# Reshaping a minibinder against a Lachnospiraceae helix-turn-helix domain

The target was a helix-turn-helix domain from Lachnospiraceae.

Target sequence: MDMKERIRHLCKLNHVSMNKVEGDLGFGKGYLSKLGTSKPNAEKLKKIADYFNVSLDFIMTGKEDEQKEKDNTDLKQKYSELEELLRSDSMKPVRYDGKPVNNDTIDLLLKQIEISLAMLKK

Starting binder: MSPKQREVSEKQAKLIFELLAALIPLYRRLRRSKDPEARRQATRMYNAFLLLLMIVAQGDEEFAERLKRRFRRAVQ

This is the structural model for those sequences.
């Protein structure tokens, strides 16, 4: 996925058009559409990154920061969000193989994931 | 499943797969280890992720099957 396609994807995720982003950032009409054909300057790329709350490296390369992929704090945050969503009142009573699944079972499964994440810390 | 429940279930599944993706190299190393305790840990990881995905599917057979296919591809 090239830089233009990444920005188009970010527009879709944030429910904005490329034209709106161009206007909000004070860019010329069609600037984002031309990114694949011209070399954009770093100042404008930084404004785009800030607009979508992503890193400049993500805009330029499509990679998340490799340090963040290995950062235990980021994975702990994802684990905590999963735990919160699994315990949400919006979740219907859950069954597995015809039997109700209680919170103790969910806790045991989450604990196995936590142990595995701790092993990544070394 | 209702649209709101489906949205919640999709978010839960996304988080489970993001955690799994970070753990895949560890899982593969443990699964292939000559140490039986390491292989048992790999099995515990496999079962925990699979069962959580089936819980998230809320008995929706089509969704559960899609999650199982994605899971099996990821852990190969």
């Amino acid at each position: 996925m090239d830089m233009k396609e990444r920005i188009r994807h970010l527009c879709k995720l944030n429910h904005v058009s490329m034209n709106k982003v161009e206007g909000d950032l004070g860019f010329g009409k069609g600037y984002l559409s031309k990114l694949g054909t011209s070399k954009p300057n770093a100042e404008k790329l930084k404004k785009i990154a800030d607009y979508f709350n992503v890193s400049l490296d993500f805009i330029m390369t499509g990679k998340e920061d490799e340090q963040k992929e290995k950062d235990n704090t980021d994975l702990k945050q994802k684990y905590s969000e999963l735990e919160e969503l699994l315990r949400s009142d919006s979740m219907k009573p859950v069954r597995y193989d015809g039997k109700p699944v209680n919170n103790d079972t969910i806790d045991l499964l989450l604990k196995q994931i936590e142990i595995s994440l701790a092993m990544l810390k070394k | 499943m209702s649209p709101k429940q489906r949205e919640v279930s999709e978010k839960q599944a996304k988080l489970i797969f993001e955690l799994l993706a970070a753990l895949i190299p560890l899982y593969r190393r443990l699964r292939r280890s000559k140490d039986p305790e390491a292989r048992r840990q790999a099995t515990r990881m496999y079962n925990a992720f699979l069962l959580l995905l089936m819980i998230v599917a809320q008995g929706d057979e089509e969704f559960a099957e899609r999650l199982k296919r994605r899971f099996r591809r990821a852990v190969q």

Every structure here was computed, so each effect on binding is a prediction and not a measurement.

## Along the binder's two contact helices

We began with leucine in place of the binder's Gln5, valine in place of Gln12, lysine in place of Leu51 and tyrosine in place of Met54. Gln5 had grazed the target's Ser90 loop, Gln12 had hydrogen-bonded to its Leu85 backbone, and the other two had rested on its Tyr96. The set was predicted to be binding-neutral, so the starting design remained the parent, the best so far. Val12 lost the hydrogen bond but covered the target's Leu85 and Leu86, perhaps an even trade.

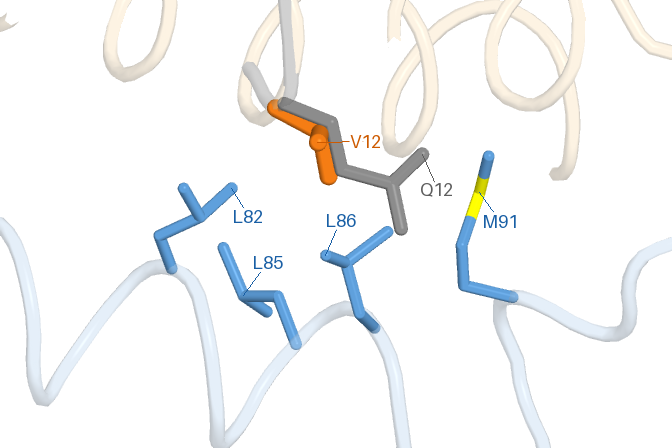
Valine in place of Gln12 near the target's Leu85 and Leu86, with the old side chain gray, the new one orange and target residues blue. In every panel, a dashed line is a polar contact in that particular model; some don't hold up in repeat predictions, and the text doesn't count them.

Next came valine in place of both Ala22 and Leu52, tryptophan in place of Leu30, and isoleucine in place of Leu51. On the target, Ala22 had touched Leu75, Leu30 had met Met119, and the neighboring leucines had shared Leu109. With these changes, the binder likely ranked far below the parent. No reliable pose emerged, though three side chains branched near the backbone may have strained the helices.

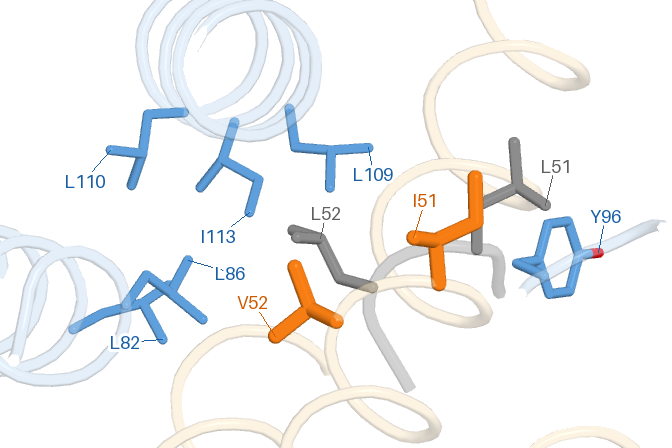
Valine in place of Leu52 and isoleucine in place of Leu51, by the target's Tyr96, Leu109 and Ile113.

Then we had tyrosine in place of Val8, glutamate in place of Ala22 and Leu30, and arginine in place of Gln41. Val8 had skimmed the target's Ser90, Ala22 and Leu30 had made nonpolar contacts, and Gln41 had hydrogen-bonded to its Ser116. Incorporating these was predicted to reduce affinity. Tyr8 bonded to the target's Leu85 backbone, but the Ser116 bond vanished and Glu30 scarcely reached its Met119. Charges probably suited these greasy surroundings poorly.

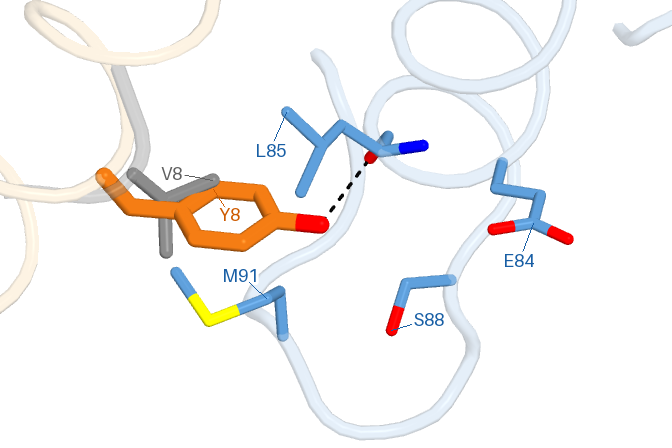
Tyrosine in place of Val8, beside the target's Glu84, Leu85 and Ser88.

Another variant put methionine in place of Glu18, valine in place of Leu26 and asparagine in place of Leu51. Those residues had, respectively, formed a salt bridge with the target's Lys78, covered its Met119 and Leu120, and contacted its Tyr96 and Leu109. Compared with the parent, this produced looser predicted binding. Val26 kept its partners, but the salt bridge disappeared and Asn51 let go of Tyr96; either loss could have contributed.

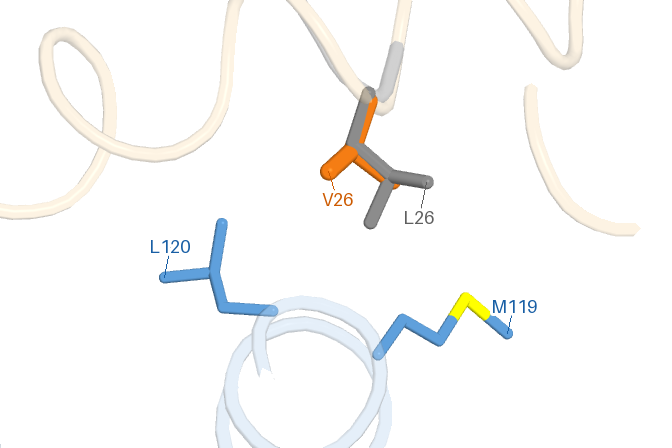
Valine in place of Leu26, with the target's Met119 and Leu120.

We turned to proline in place of Leu15, valine in place of Ile55 and histidine in place of Gln58. Leu15 had lain across the target's Lys78, Glu81 and Leu82, while the others had shared its Val94. The combination was a large predicted loss for binding, and its placement was uncertain. Proline lacks the backbone hydrogen a helix needs, making it a natural suspect.

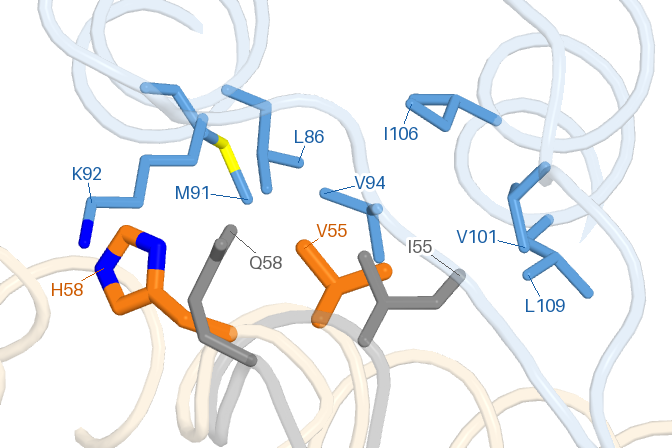
Valine in place of Ile55 and histidine in place of Gln58, near the target's Met91, Val94 and Val101.

## Around the target's last helix

Now take glutamine in place of Leu26, tyrosine in place of Phe49 and isoleucine in place of Val56. Leu26 had covered the target's Met119 and Leu120, Phe49 had leaned on its Ile113, and Val56 had brushed its Leu86 and Met91. This binder likely ranked well below the parent. Without a dependable pose, we could only infer that polar groups were unwelcome against these hydrophobic partners.

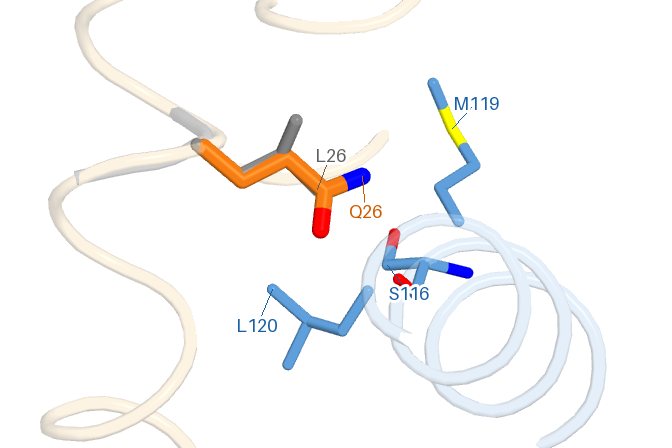
Glutamine in place of Leu26, near the target's Ser116, Met119 and Leu120.

The following variant had leucine in place of Ile16, asparagine in place of Leu26, histidine in place of Arg44 and isoleucine in place of Leu51. Their target partners had included Leu82, Met119, Gln112 and Tyr96, in that order. Incorporating the changes was expected to lower affinity. Three positions kept their contacts, but Asn26 only grazed the target's Leu120, and the binder's Gln41 also left Met119. That patch probably needed a longer, nonpolar cover.

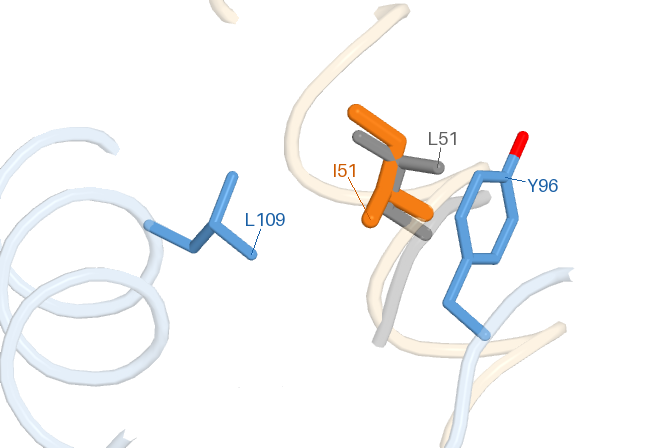
Isoleucine in place of Leu51, against the target's Tyr96 and Leu109.

Glutamine in place of Leu26 returned, with leucine in place of Met45 and tyrosine in place of Val56. Besides Leu26's hydrophobic patch, this involved Met45's contact with the target's Ser116 and Val56's light touch on its Leu86 and Met91. The variant produced much looser predicted binding than the parent. Its pose was unresolved, but it again paired a polar residue 26 with a larger residue 56.

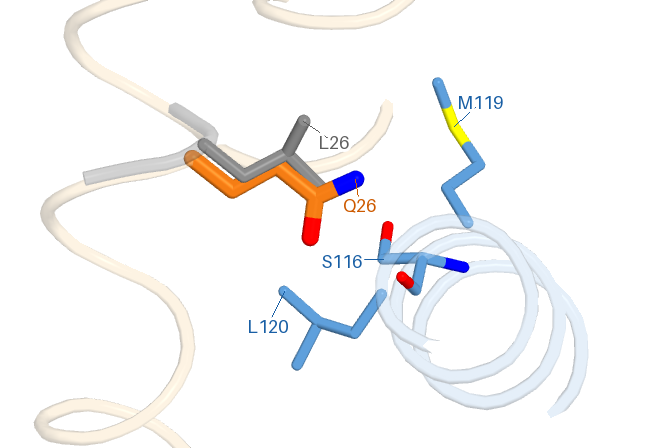
Glutamine in place of Leu26, alongside the target's Met119 and Leu120.

We then saw tyrosine in place of Ala22, phenylalanine in place of Leu26, asparagine in place of Leu51 and valine in place of Leu52. The first two originals had touched the target's Leu75 and Met119, respectively, and the others its Leu109. Together these were a heavy predicted loss for binding. No convincing pose was found; the rings may have crowded one helix while smaller side chains weakened the other's packing.

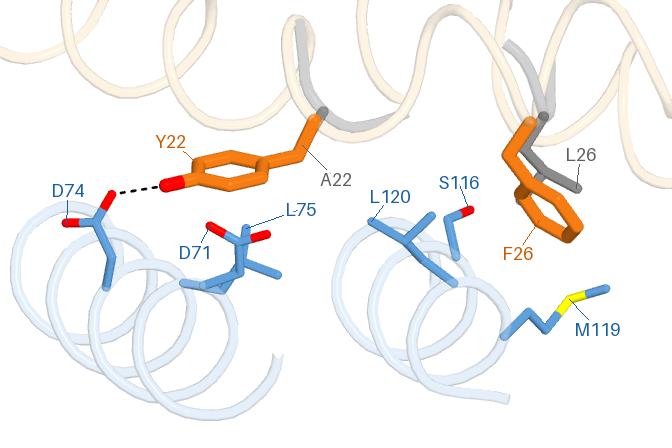
Tyrosine in place of Ala22 and phenylalanine in place of Leu26, near the target's Leu75, Met119 and Leu120.

## The target helix from Lys78 to Leu85

Consider asparagine in place of Gln5, histidine in place of Gln12, isoleucine in place of Leu15 and tyrosine in place of Phe49. On the target, Gln5 had skirted the Ser90 loop, Gln12 and Leu15 had followed this helix, and Phe49 had met Ile113. With these, the binder likely fell far beneath the parent. It could not be placed with confidence, though the hydroxyl of Tyr49 was again a possible burden.

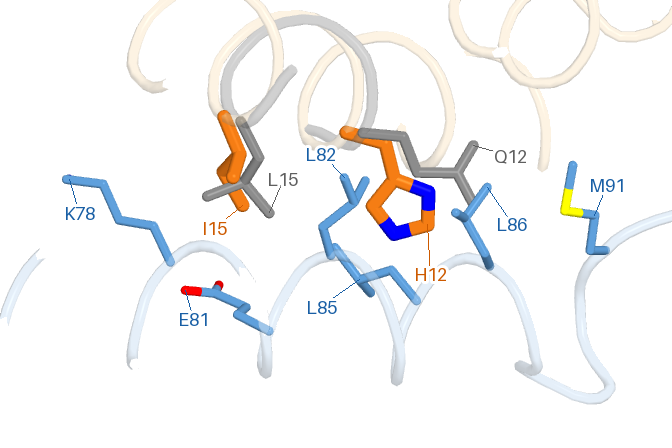
Histidine in place of Gln12 and isoleucine in place of Leu15, along the target's Glu81, Leu82 and Leu85.

Next were isoleucine in place of Val8, tyrosine in place of Leu15, glycine in place of Leu30 and glutamate in place of Ala48. The originals had lain near the target's Ser90, Leu82, Met119 and Leu109, respectively. Incorporating the set was predicted to cut affinity sharply. The pose was unreliable, but glycine tends to loosen helices, and a charge facing leucine could have been costly.

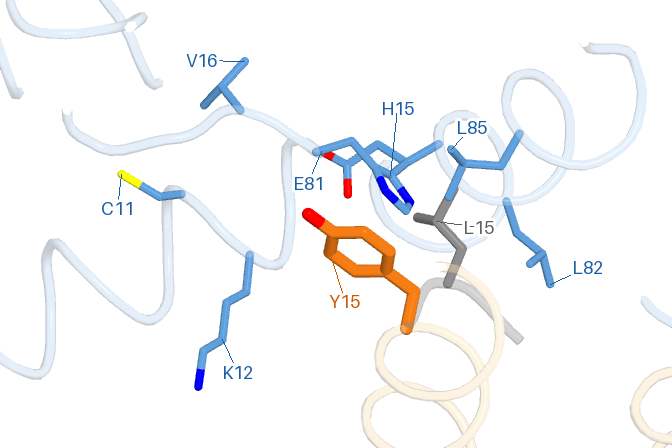
Tyrosine in place of Leu15, with the target's Glu81, Leu82 and Leu85.

Then came asparagine in place of Gln12, isoleucine in place of Leu15, glutamine in place of Glu18 and tyrosine in place of Leu51. The first three originals had gripped the target between Lys78 and Leu85, and Leu51 had touched its Tyr96 and Leu109. This produced predicted binding about equivalent to the parent's, and was not kept. The binder shifted, Gln18 hydrogen-bonded to the target's Lys78, and Tyr51 additionally reached its Val101 and Thr105. These gains may have offset the lost salt bridge and backbone bond.

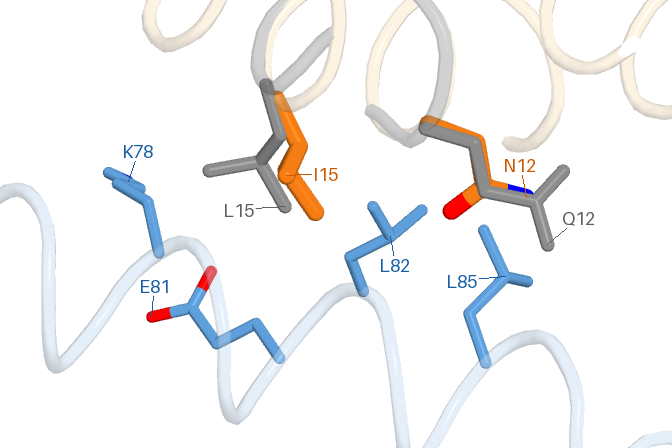
Isoleucine in place of Leu15 and asparagine in place of Gln12, by the target's Glu81, Leu82 and Leu85.

Isoleucine in place of Leu15 appeared again, with leucine in place of Gln12, phenylalanine in place of Leu19 and aspartate in place of Gln58. Gln12 and Leu15 had lined this target helix, Leu19 had spanned its Lys78 and Tyr79 and the distant Leu117, and Gln58 had met the target's Met91 and Val94. The result was a large predicted loss for binding, with no trustworthy pose. Since Ile15 had just been tolerated, suspicion fell on its companions, including a ring possibly wedged between target helices.

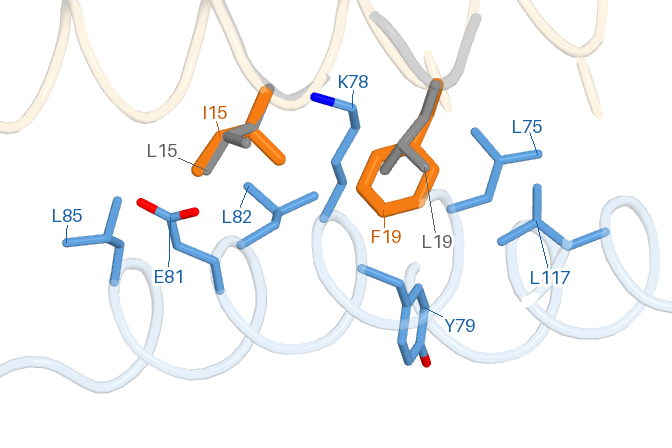
Phenylalanine in place of Leu19 and isoleucine in place of Leu15, near the target's Lys78, Tyr79 and Leu117.

## The rim and the target's Ser90 loop

We moved to arginine in place of Lys11, glutamate in place of Gln41, methionine in place of Leu51 and alanine in place of Val56. On the target, Lys11 had grazed Leu85, Gln41 had bonded to Ser116, Leu51 had touched Tyr96 and Leu109, and Val56 had brushed Leu86 and Met91. With these, the binder likely ranked above the parent, and it became the new one. Arg11 formed a salt bridge with the target's Glu81, and Glu41 switched its hydrogen bond to Gln112. Met51 kept its partners and Ala56 made no lasting contact, so the polar pairings were a plausible explanation.

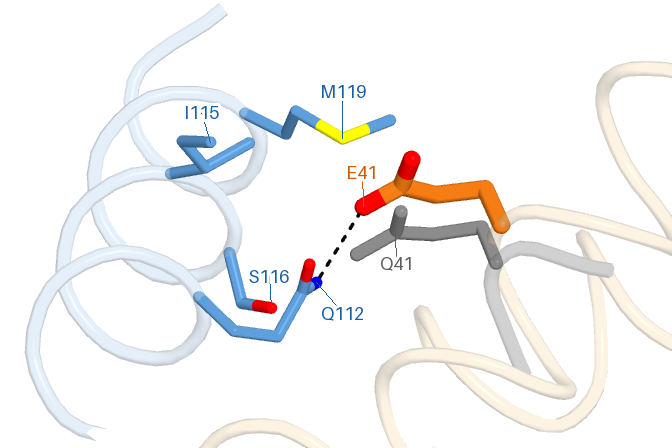
Glutamate in place of Gln41, among the target's Gln112, Ser116 and Met119.

Onto that parent went proline in place of Met1, histidine in place of Ser9 and alanine in place of Gln12. Only Gln12 had held a steady contact, with the target's Leu85. Incorporating these was predicted to boost affinity, and all were carried forward. His9 bonded to the target's Ser90 backbone and lay against its Met91, while Pro1 stayed clear. Ala12 still touched Leu85, and its small size may have helped the binder's Val8 settle against the target.

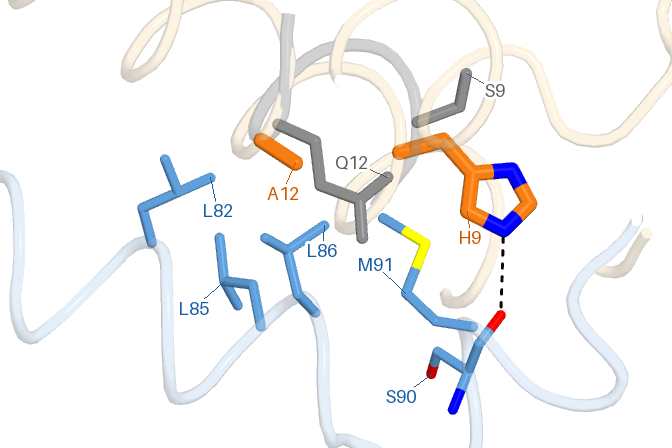
Alanine in place of Gln12 and histidine in place of Ser9, by the target's Leu85, Ser90 and Met91.

Next we had threonine in place of Gln5, isoleucine in place of Met54, tyrosine in place of Ile55 and asparagine in place of Gln76. The first three originals had touched the target's Ser90, Tyr96 and Val101, respectively; Gln76 had no steady partner. This produced tighter predicted binding and became the parent. Only position 55 changed partners, adding the target's Leu86, Met91 and Ile106. The ring probably filled a hydrophobic hollow that smaller side chains had left open.

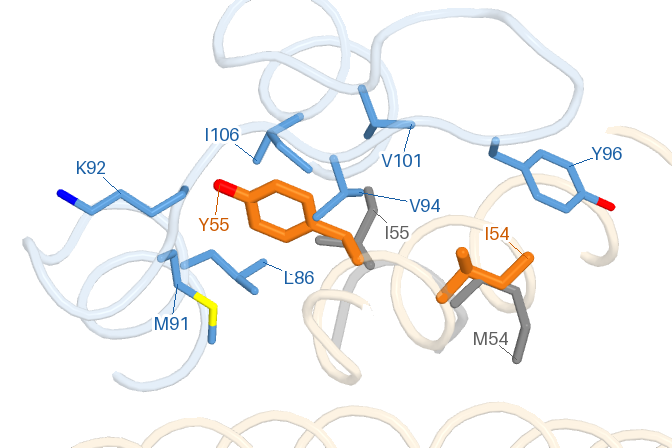
Tyrosine in place of Ile55 and isoleucine in place of Met54, among the target's Leu86, Met91, Tyr96 and Ile106.

That design then received methionine in place of Thr5, isoleucine in place of Leu23, glutamine in place of Arg44 and phenylalanine in place of Ala48. Thr5 had touched the target's Ser90, Leu23 its Ser116, Leu117 and Leu120, and the other two its Gln112. The set was a predicted loss for binding. Phe48 reached the target's Leu109, but Ile23 lost Leu120, Gln44 disengaged and Glu41's hydrogen bond broke. The hold on the target's last helix had apparently weakened.

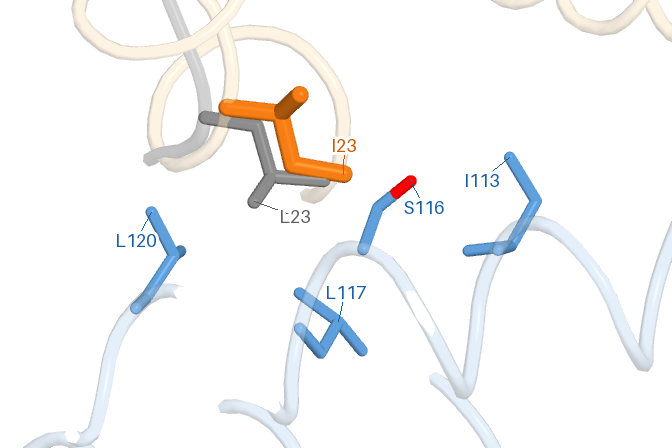
Isoleucine in place of Leu23, facing the target's Ser116, Leu117 and Leu120.

Another variant carried leucine in place of Val8, methionine in place of Leu23, tyrosine in place of Glu41 and isoleucine in place of Gln58. On the target, Val8 had touched Leu85 and Ser90, Leu23 had met Leu117, Glu41 had bonded to Gln112, and Gln58 now bonded to the Lys92 backbone. This binder likely ranked far below the parent. Tyr41 gained contacts and Met23 kept its own, but Ile58 disengaged and His9 lost its backbone bond. Releasing the target's loop probably outweighed the gains.

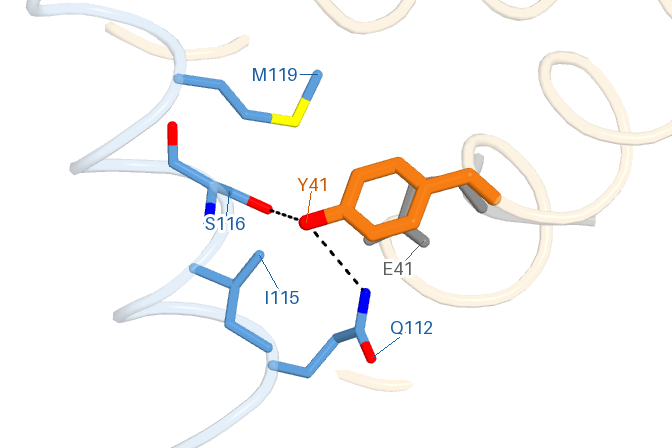
Tyrosine in place of Glu41, with the target's Gln112, Ile115, Ser116 and Met119.

We also saw isoleucine in place of Glu18, phenylalanine in place of Met51 and proline in place of Gln58. The originals had held the target's Lys78, its Tyr96 and Leu109, and its Met91 and Lys92, respectively. Incorporating these was expected to reduce affinity greatly. The binder shifted, losing the Lys78 salt bridge, Tyr96 contact at position 51, and both backbone bonds to the target's loop. Neither isoleucine nor proline could supply the polar groups they had displaced, which likely mattered.

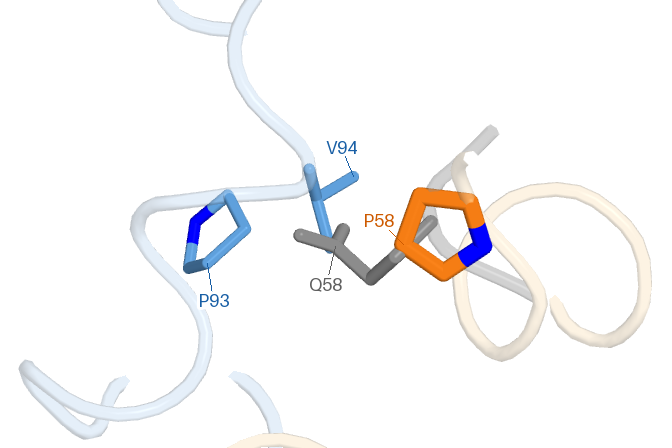
Proline in place of Gln58, near the target's Pro93 and Val94.

## The whole interface

The best design was the parent that introduced Tyr55. It was predicted to bind far better than the start, with a confidently modelled interface.

Final binder: PSPKTREVHERAAKLIFELLAALIPLYRRLRRSKDPEARREATRMYNAFLMLLIYAAQGDEEFAERLKRRFRRAVN

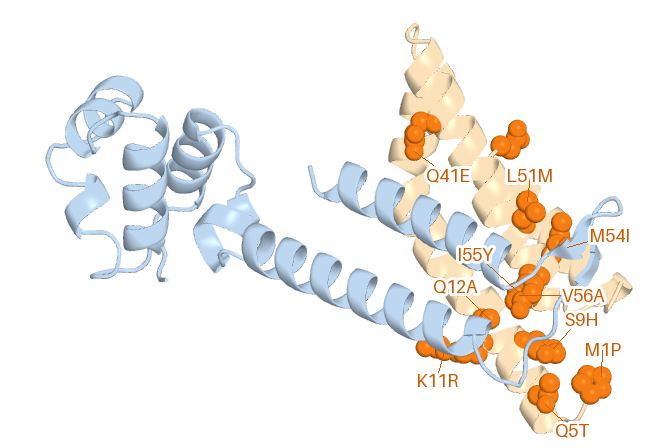
The final complex, with the target pale blue, the binder pale orange and side chains that differ from the start as orange spheres.

Because changes always came in groups, no single one was proven responsible. Still, the predictions favored a nonpolar center: the binder's Leu15, Ile16 and Leu19 along the target's Lys78 to Leu82, and its Leu23, Leu26, Leu30, Phe49 and Leu52 along the target's last helix. They favored a large ring at binder position 55 and small residues at 12, 22, 48 and 56. Position 51 was more permissive, accommodating leucine, methionine, lysine and tyrosine.

At the rim, the predictions favored specific polar pairs, binder first: Arg11 with Glu81, Glu18 with Lys78, Glu41 with Gln112, and His9 and Gln58 with the backbone of Ser90 and Lys92. They argued against replacing the binder's Leu26 or Gln58, putting proline or glycine within its helices, adding polar groups at positions 30 and 49, or gaining contacts elsewhere at the cost of the target's loop.